One arginine stands out on this target, a MarR family protein from Nocardia. It projects from a helix and meets the starting design, a 94-residue minibinder, by hydrogen-bonding to its backbone, pairing with a glutamate and resting against a threonine.

Target sequence: MTITEARVMAAVKQHGPQSIAEVAANTGLSPRSVRGAVDELAYRGWLRRSGDHWDFTENGRAYINTPRGRNALDVPPLKAQAR

Starting binder sequence: DKKLIKKLESKVEIIFKAQETASIEELETFVDKLQMLKESAEKLIKVLKAEKAAGGDKEELDDAIDQLEELVELIKRRKKGIKKTIKEEKAALQ

Structure prediction before any mutation:
Amino acid sequence: MTITEARVMAAVKQHGPQSIAEVAANTGLSPRSVRGAVDELAYRGWLRRSGDHWDFTENGRAYINTPRGRNALDVPPLKAQAR
Amino acid sequence: DKKLIKKLESKVEIIFKAQETASIEELETFVDKLQMLKESAEKLIKVLKAEKAAGGDKEELDDAIDQLEELVELIKRRKKGIKKTIKEEKAALQ
Repeated sequence: MTITEARVMAAVKQHGPQSIAEVAANTGLSPRSVRGAVDELAYRGWLRRSGDHWDFTENGRAYINTPRGRNALDVPPLKAQAR
Repeated sequence: DKKLIKKLESKVEIIFKAQETASIEELETFVDKLQMLKESAEKLIKVLKAEKAAGGDKEELDDAIDQLEELVELIKRRKKGIKKTIKEEKAALQ
């Protein structure tokens, strides 16, 4: 899991199911970066699409509730996305 | 130098990916590696600030310093998170 992917998963954990645009707004990532991360997380079986929103699969939710998964999601906000 | 900043960022990303499957012993090694990377970034910040004071390109140097300061913050959070994981996983083995 990359740092970008961890930021996406942290946003879904904090806010619940989200669209690409909502994750981008909540993380400071570009929509293109969010889409790339979501595609990879879906390939790994951690996120799934439900309508136009993305949420955890059972496996994804299990991972973020482990000590390792929980602590991996603790990353600082992205300042380089300065408005 | 942008090449050096990208190299430091890449090394931090490698550790971030590796922590997913690392042993507890490897996680302890990653904490030490992250400390060394933090110190390298901090040393580079000092060099760039001295170049700025000596009349170097202010905008370029400010951008590089800002990138390195963000990287230092990321490293600090990642060290803390890995230490917490080590503590929690060791406690689970008791």

That arginine is target R68. The binder's first helix lies across the target's N-terminus, from M1 to A6, while its third helix follows the target from P67 to K79. All structures and binding effects here come from computation, not measurement. Each step edits the parent, meaning the best design so far.

## Step 1: Position 17

What happens when K17Q removes a charge from the binder's first helix?

Result: Predicted affinity is higher, and K17Q is carried forward. Lysine and glutamine both rest against target T2, so the contacts don't explain the gain. A neutral side chain may sit more comfortably near the target's positive N-terminus.

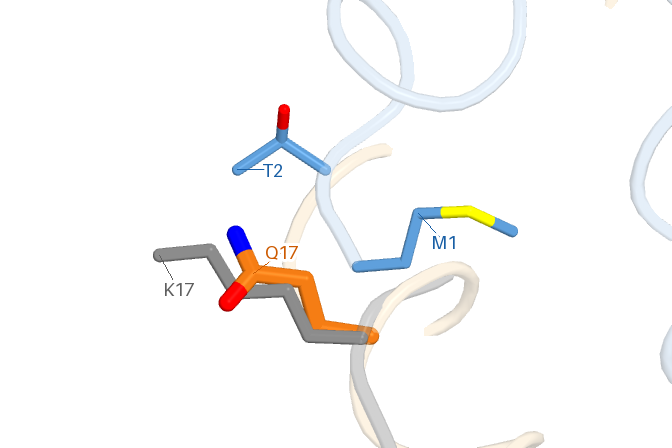
K17Q beside target M1 and T2, with the old side chain in gray, the new one in orange and target residues in blue. Each close-up shows one of several predicted models, with close polar atoms joined by dashes; some don't hold up in repeat predictions, and the text doesn't count them.

## Step 2: Positions 13, 24 and 78

How does the binder fare with an edit in each helix: E13R, I24F and R78W?

Result: It ranks far worse than the parent. Binder E13 lies against target T2 and I3 and hydrogen-bonds to the I3 backbone, whereas R13 finds no lasting contact. Binder R78 hydrogen-bonds to the backbone of target N71 and D74, which tryptophan only grazes. Position 24 has little contact to lose. The missing bonds are a plausible cause, but no edit can be singled out.

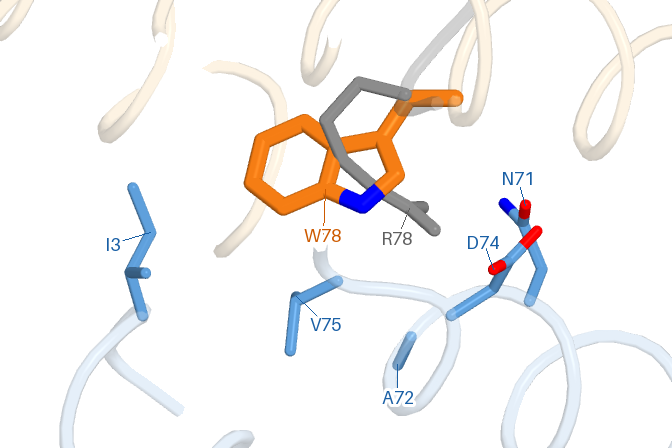
R78W with target I3, N71, A72, D74 and V75.

## Step 3: Position 22

What does A22L do in the loop after the binder's first helix?

Result: The variant is predicted to bind worse. Position 22 hydrogen-bonds to target R68 through its backbone, and leucine keeps that bond while adding no contact of its own. The contacts leave the drop unexplained.

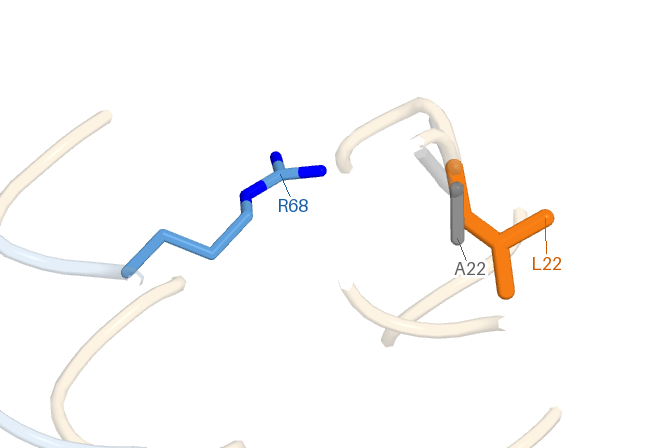
A22L next to target R68.

## Step 4: Positions 23, 78 and 89

What comes of adding three aromatic rings through S23W, R78F and E89Y?

Result: Predicted affinity is far lower. In the parent, loop residue S23 brushes target R68, E89 on the third helix forms a salt bridge with it, and R78 bonds to the target backbone. Phenylalanine's side chain cannot donate hydrogen bonds and tyrosine lacks glutamate's charge, so both edits may contribute. The variant cannot be placed reliably on the target, which leaves its contacts unknown.

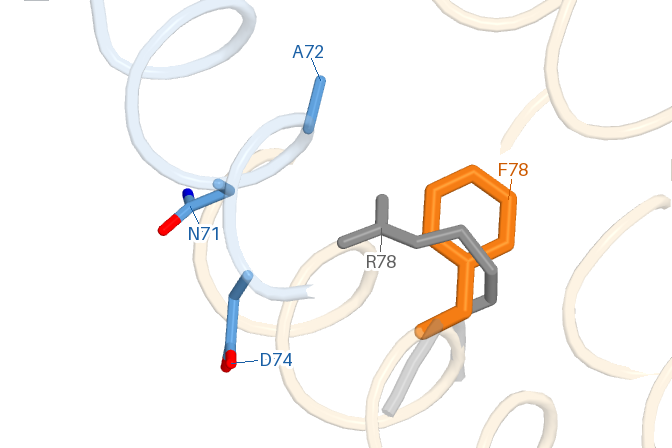
R78F laid onto the parent's pose, with target N71, A72 and D74.

## Step 5: Positions 13, 66 and 89

Do E13Y, D66Q and E89W together help or hurt?

Result: This combination ranks far worse, and its bound arrangement is uncertain. It removes the binder glutamates that engage the target's I3 backbone and R68 side chain, along with a third-helix aspartate that only skims target K79. The glutamates seem the likelier losses, though this step cannot separate them.

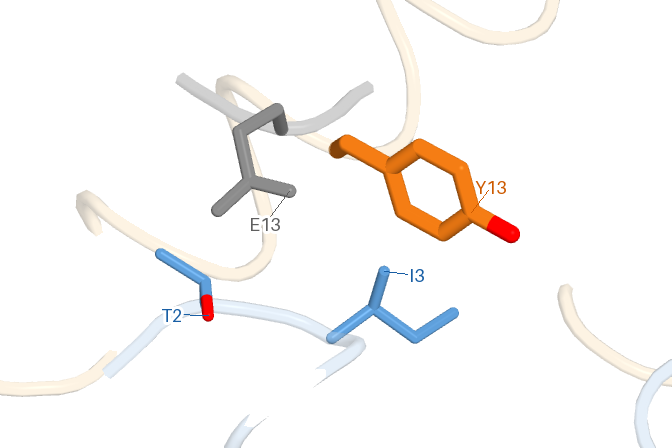
E13Y with target T2 and I3.

## Step 6: Positions 1, 28 and 82

What about D1S at the binder's N-terminus, E28K in its second helix and I82L in its third?

Result: The design is predicted to bind better, and all three edits join K17Q in the parent. None of these positions holds a steady contact with the target, before or after. The benefit may come indirectly, through overall charge or leucine's greater liking for helices, but it belongs to the set.

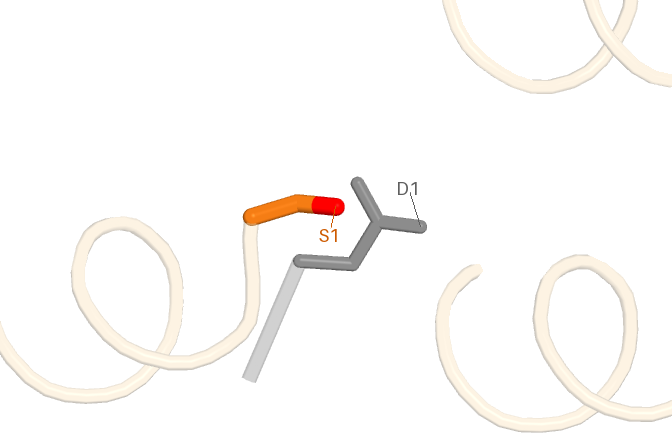
D1S, with no target residue close enough to be drawn.

## Step 7: Position 70

Does E70N, on the binder's third helix, change the prediction?

Result: Predicted affinity is essentially unchanged, and the parent keeps E70. Glutamate and asparagine both lean on target K79, which suggests that this contact doesn't depend on a negative charge.

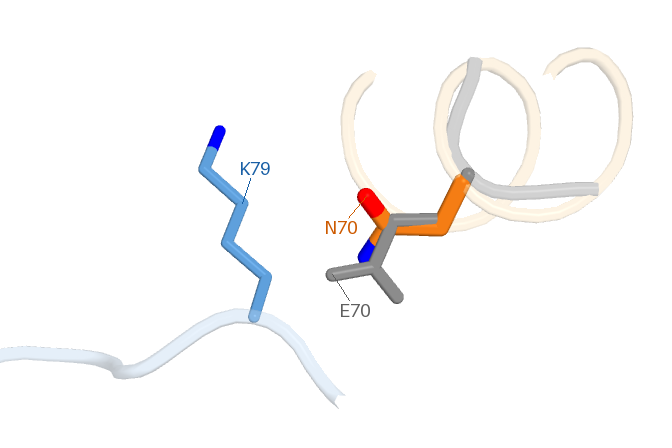
E70N beside target K79.

## Step 8: Position 19

How is Q19K received near the end of the binder's first helix?

Result: It ranks far worse. The backbone of binder Q19 hydrogen-bonds to target R68, while the lysine variant yields no trustworthy model of the complex. Lysine has the same backbone to offer, so the trouble may be its positive charge so near the arginine.

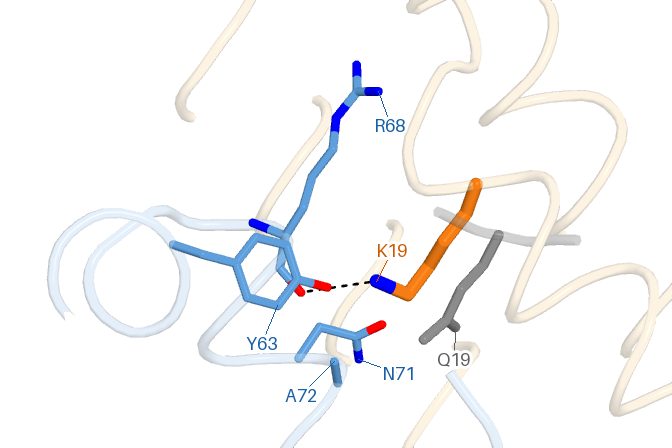
Q19K among target Y63, R68, N71 and A72.

## Step 9: Position 78

What does R78Y do on its own?

Result: The binder is predicted to bind far worse. Tyrosine touches target N71 but gives up arginine's hydrogen bonds to the N71 and D74 backbone and its contact with A72. Binder T85 and E88 also lose their bonds to N71. A rigid ring seems a poor substitute for a flexible donor that can reach backbone oxygens.

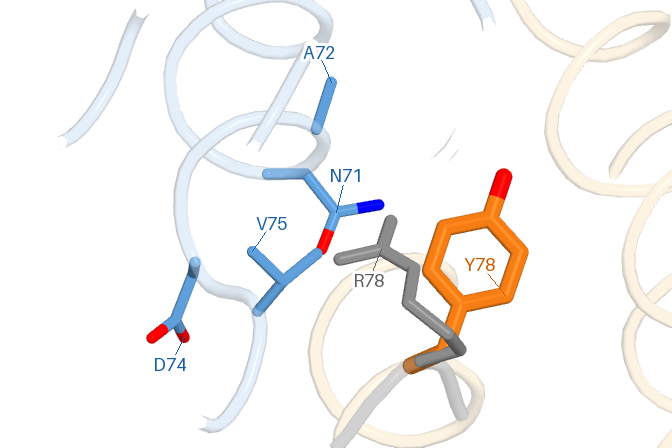
R78Y with target N71, A72, D74 and V75.

## Step 10: Positions 12, 19 and 88

Where do V12L and Q19E in the first helix, plus E88K in the third, leave the binder?

Result: Its predicted affinity is much lower. Binder E88 forms a salt bridge with target R70 and a hydrogen bond with N71, and lysine retains only the contact with target P67. Binder E19 preserves the backbone bond to R68, L12 loses a faint touch on target I3, and F16 parts from target M1, T2 and A6. The charge reversal is a reasonable suspect, but it isn't tested alone.

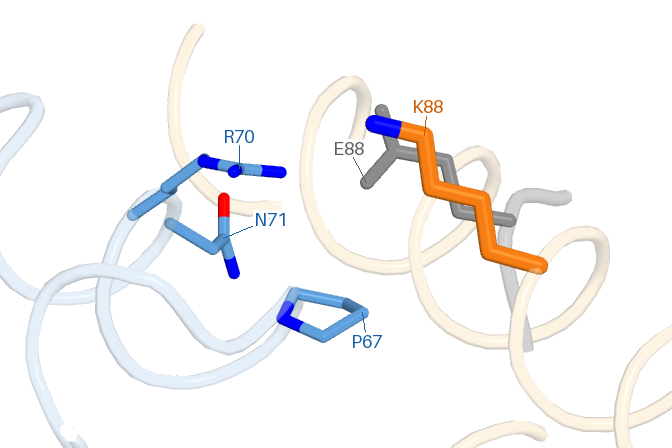
E88K with target P67, R70 and N71.

## Step 11: Position 16

What follows when F16L swaps one hydrophobic side chain for another in the binder's first helix?

Result: The edit ranks far worse. Phenylalanine spans target M1, T2, I3, A6 and A72, whereas leucine reaches only I3. This patch appears to need the breadth of the ring as well as its nonpolar character.

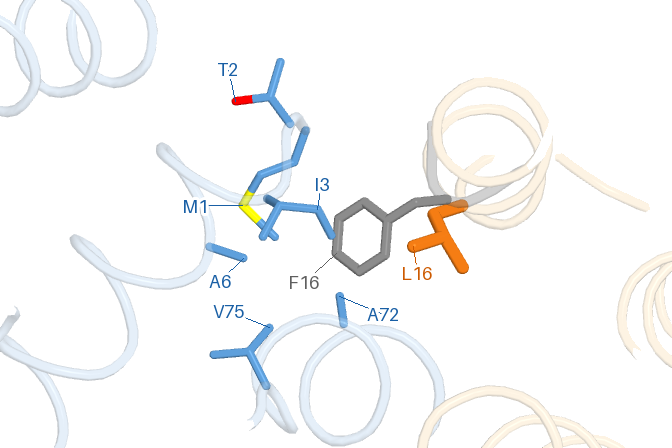
F16L with target M1, T2, I3, A6, A72 and V75.

## Step 12: Position 27

Does L27V, in the binder's second helix, make a difference?

Result: Predicted affinity is far lower. Either side chain only grazes target R68, yet binder E20 loses its backbone bond to R68 and binder E88 its bond to target N71. Valine is shorter and less suited to helices, so it may disturb the packing that positions those residues.

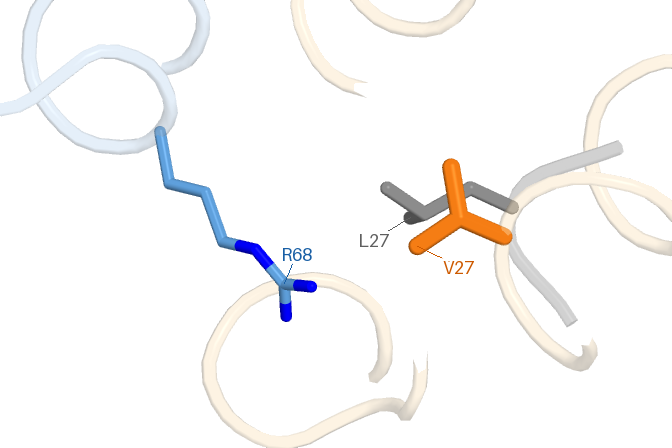
L27V near target R68.

## Step 13: Position 78 again

How does R78Q compare with the parent?

Result: The two rank about the same, and R78 stays. Glutamine keeps the hydrogen bonds to the backbone of target N71 and D74, though not the contact with A72. Target N71 loses its bonds to binder T85 and E88 and gains one to Q19. Set beside R78Y, this suggests that bonding to the target backbone matters more here than positive charge.

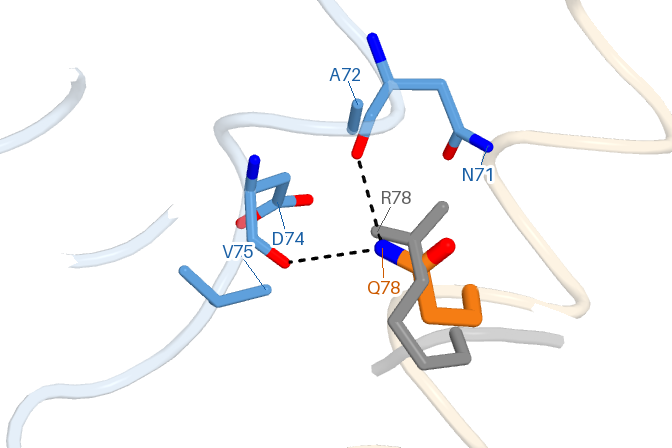
R78Q with target N71, A72, D74 and V75.

## Step 14: Position 22 again

What if A22F puts a ring in the binder's loop?

Result: The variant ranks worse. Its backbone bond to target R68 survives, but third-helix contacts shift: binder T85 and E89 gain contacts with target P67, while binder L74 and R78 lose target V75 and A72, respectively. As with leucine, the larger side chain finds no partner, and the loop may simply favor a small residue.

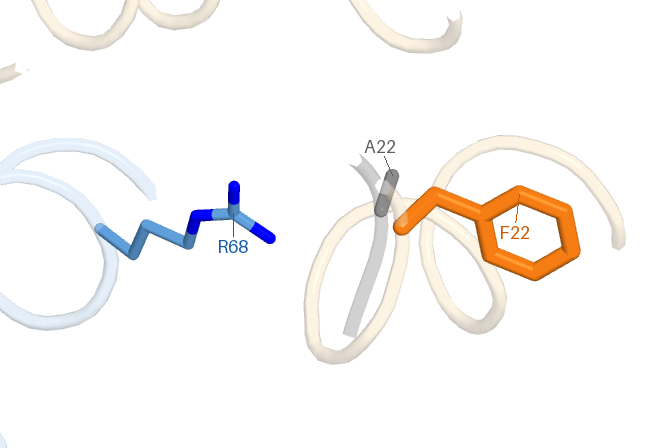
A22F next to target R68.

## Step 15: Position 20

What is the effect of E20K at the end of the binder's first helix?

Result: The design is predicted to bind much worse. Glutamate forms a salt bridge with target R44 and a hydrogen bond to the M1 backbone. Lysine loses both, although it touches target Y63 and keeps the backbone bond to R68. Its positive charge now sits near R44, probably turning attraction into repulsion.

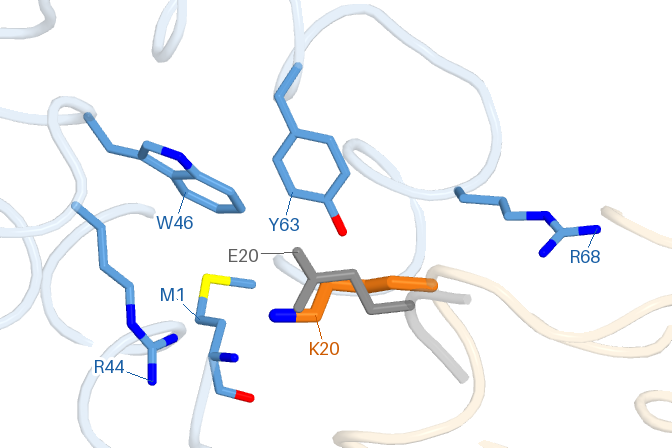
E20K with target M1, R44, W46, Y63 and R68.

## Step 16: Positions 13, 20 and 74

How do E13M, E20D and L74F perform as a set?

Result: Predicted affinity is lower. Binder M13 touches target I3 without glutamate's hydrogen bond. The shorter D20 still bonds to target M1 and R68 and adds Y63, but loses the R44 salt bridge. On the third helix, F74 contacts target I3 and P76, where leucine meets V75 and P76. The new contacts apparently fail to offset the losses, though each edit's share is unknown.

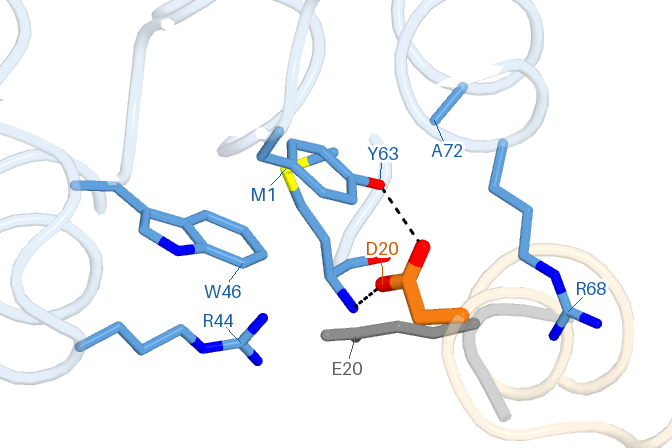
E20D with target M1, R44, W46, Y63, R68 and A72.

## Step 17: Position 74

What does L74P do within the binder's third helix?

Result: It ranks far worse. Proline keeps the contact with target P76 but loses V75, and binder R78 slips off target A72. Proline also lacks the backbone NH that a helix relies on, so local distortion may add to the lost packing.

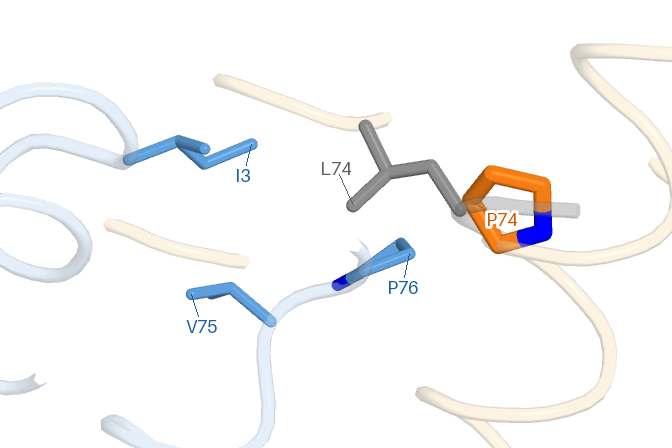
L74P with target I3, V75 and P76.

## What this target wants

The best design is the parent from step 6, which carries D1S, K17Q, E28K and I82L. It ranks better than the start, and its interface is predicted with confidence.

Final binder sequence: SKKLIKKLESKVEIIFQAQETASIEELKTFVDKLQMLKESAEKLIKVLKAEKAAGGDKEELDDAIDQLEELVELIKRRKKGLKKTIKEEKAALQ

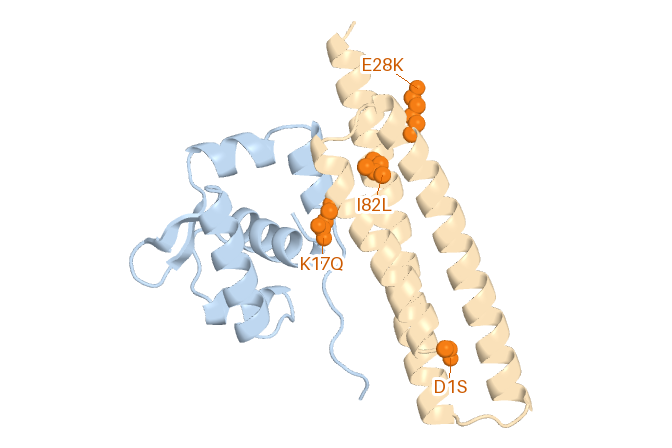
The final complex, with the target in pale blue, the binder in pale orange and side chains that differ from the start as orange spheres.

On the binder's first helix, the predictions favor a broad ring at F16 to cover the target's N-terminal patch, a glutamate at 20 to reach target R44, and glutamine over lysine at 17 and 19. On the third helix, they favor leucine at 74 against target V75 and P76, and a flexible hydrogen-bond donor at 78, either arginine or glutamine, for the backbone of target N71 and D74. Binder E13, E88 and E89 also look worth keeping for their bonds to target I3, R70 and R68, respectively, although they are only edited alongside other positions.

The predictions disfavor lysine at binder positions 19 and 20, near the target's arginines, as well as aromatic rings at 78, bulk at 22 and proline at 74. They also favor leucine over valine at 27, so even a residue that hardly meets the target deserves care.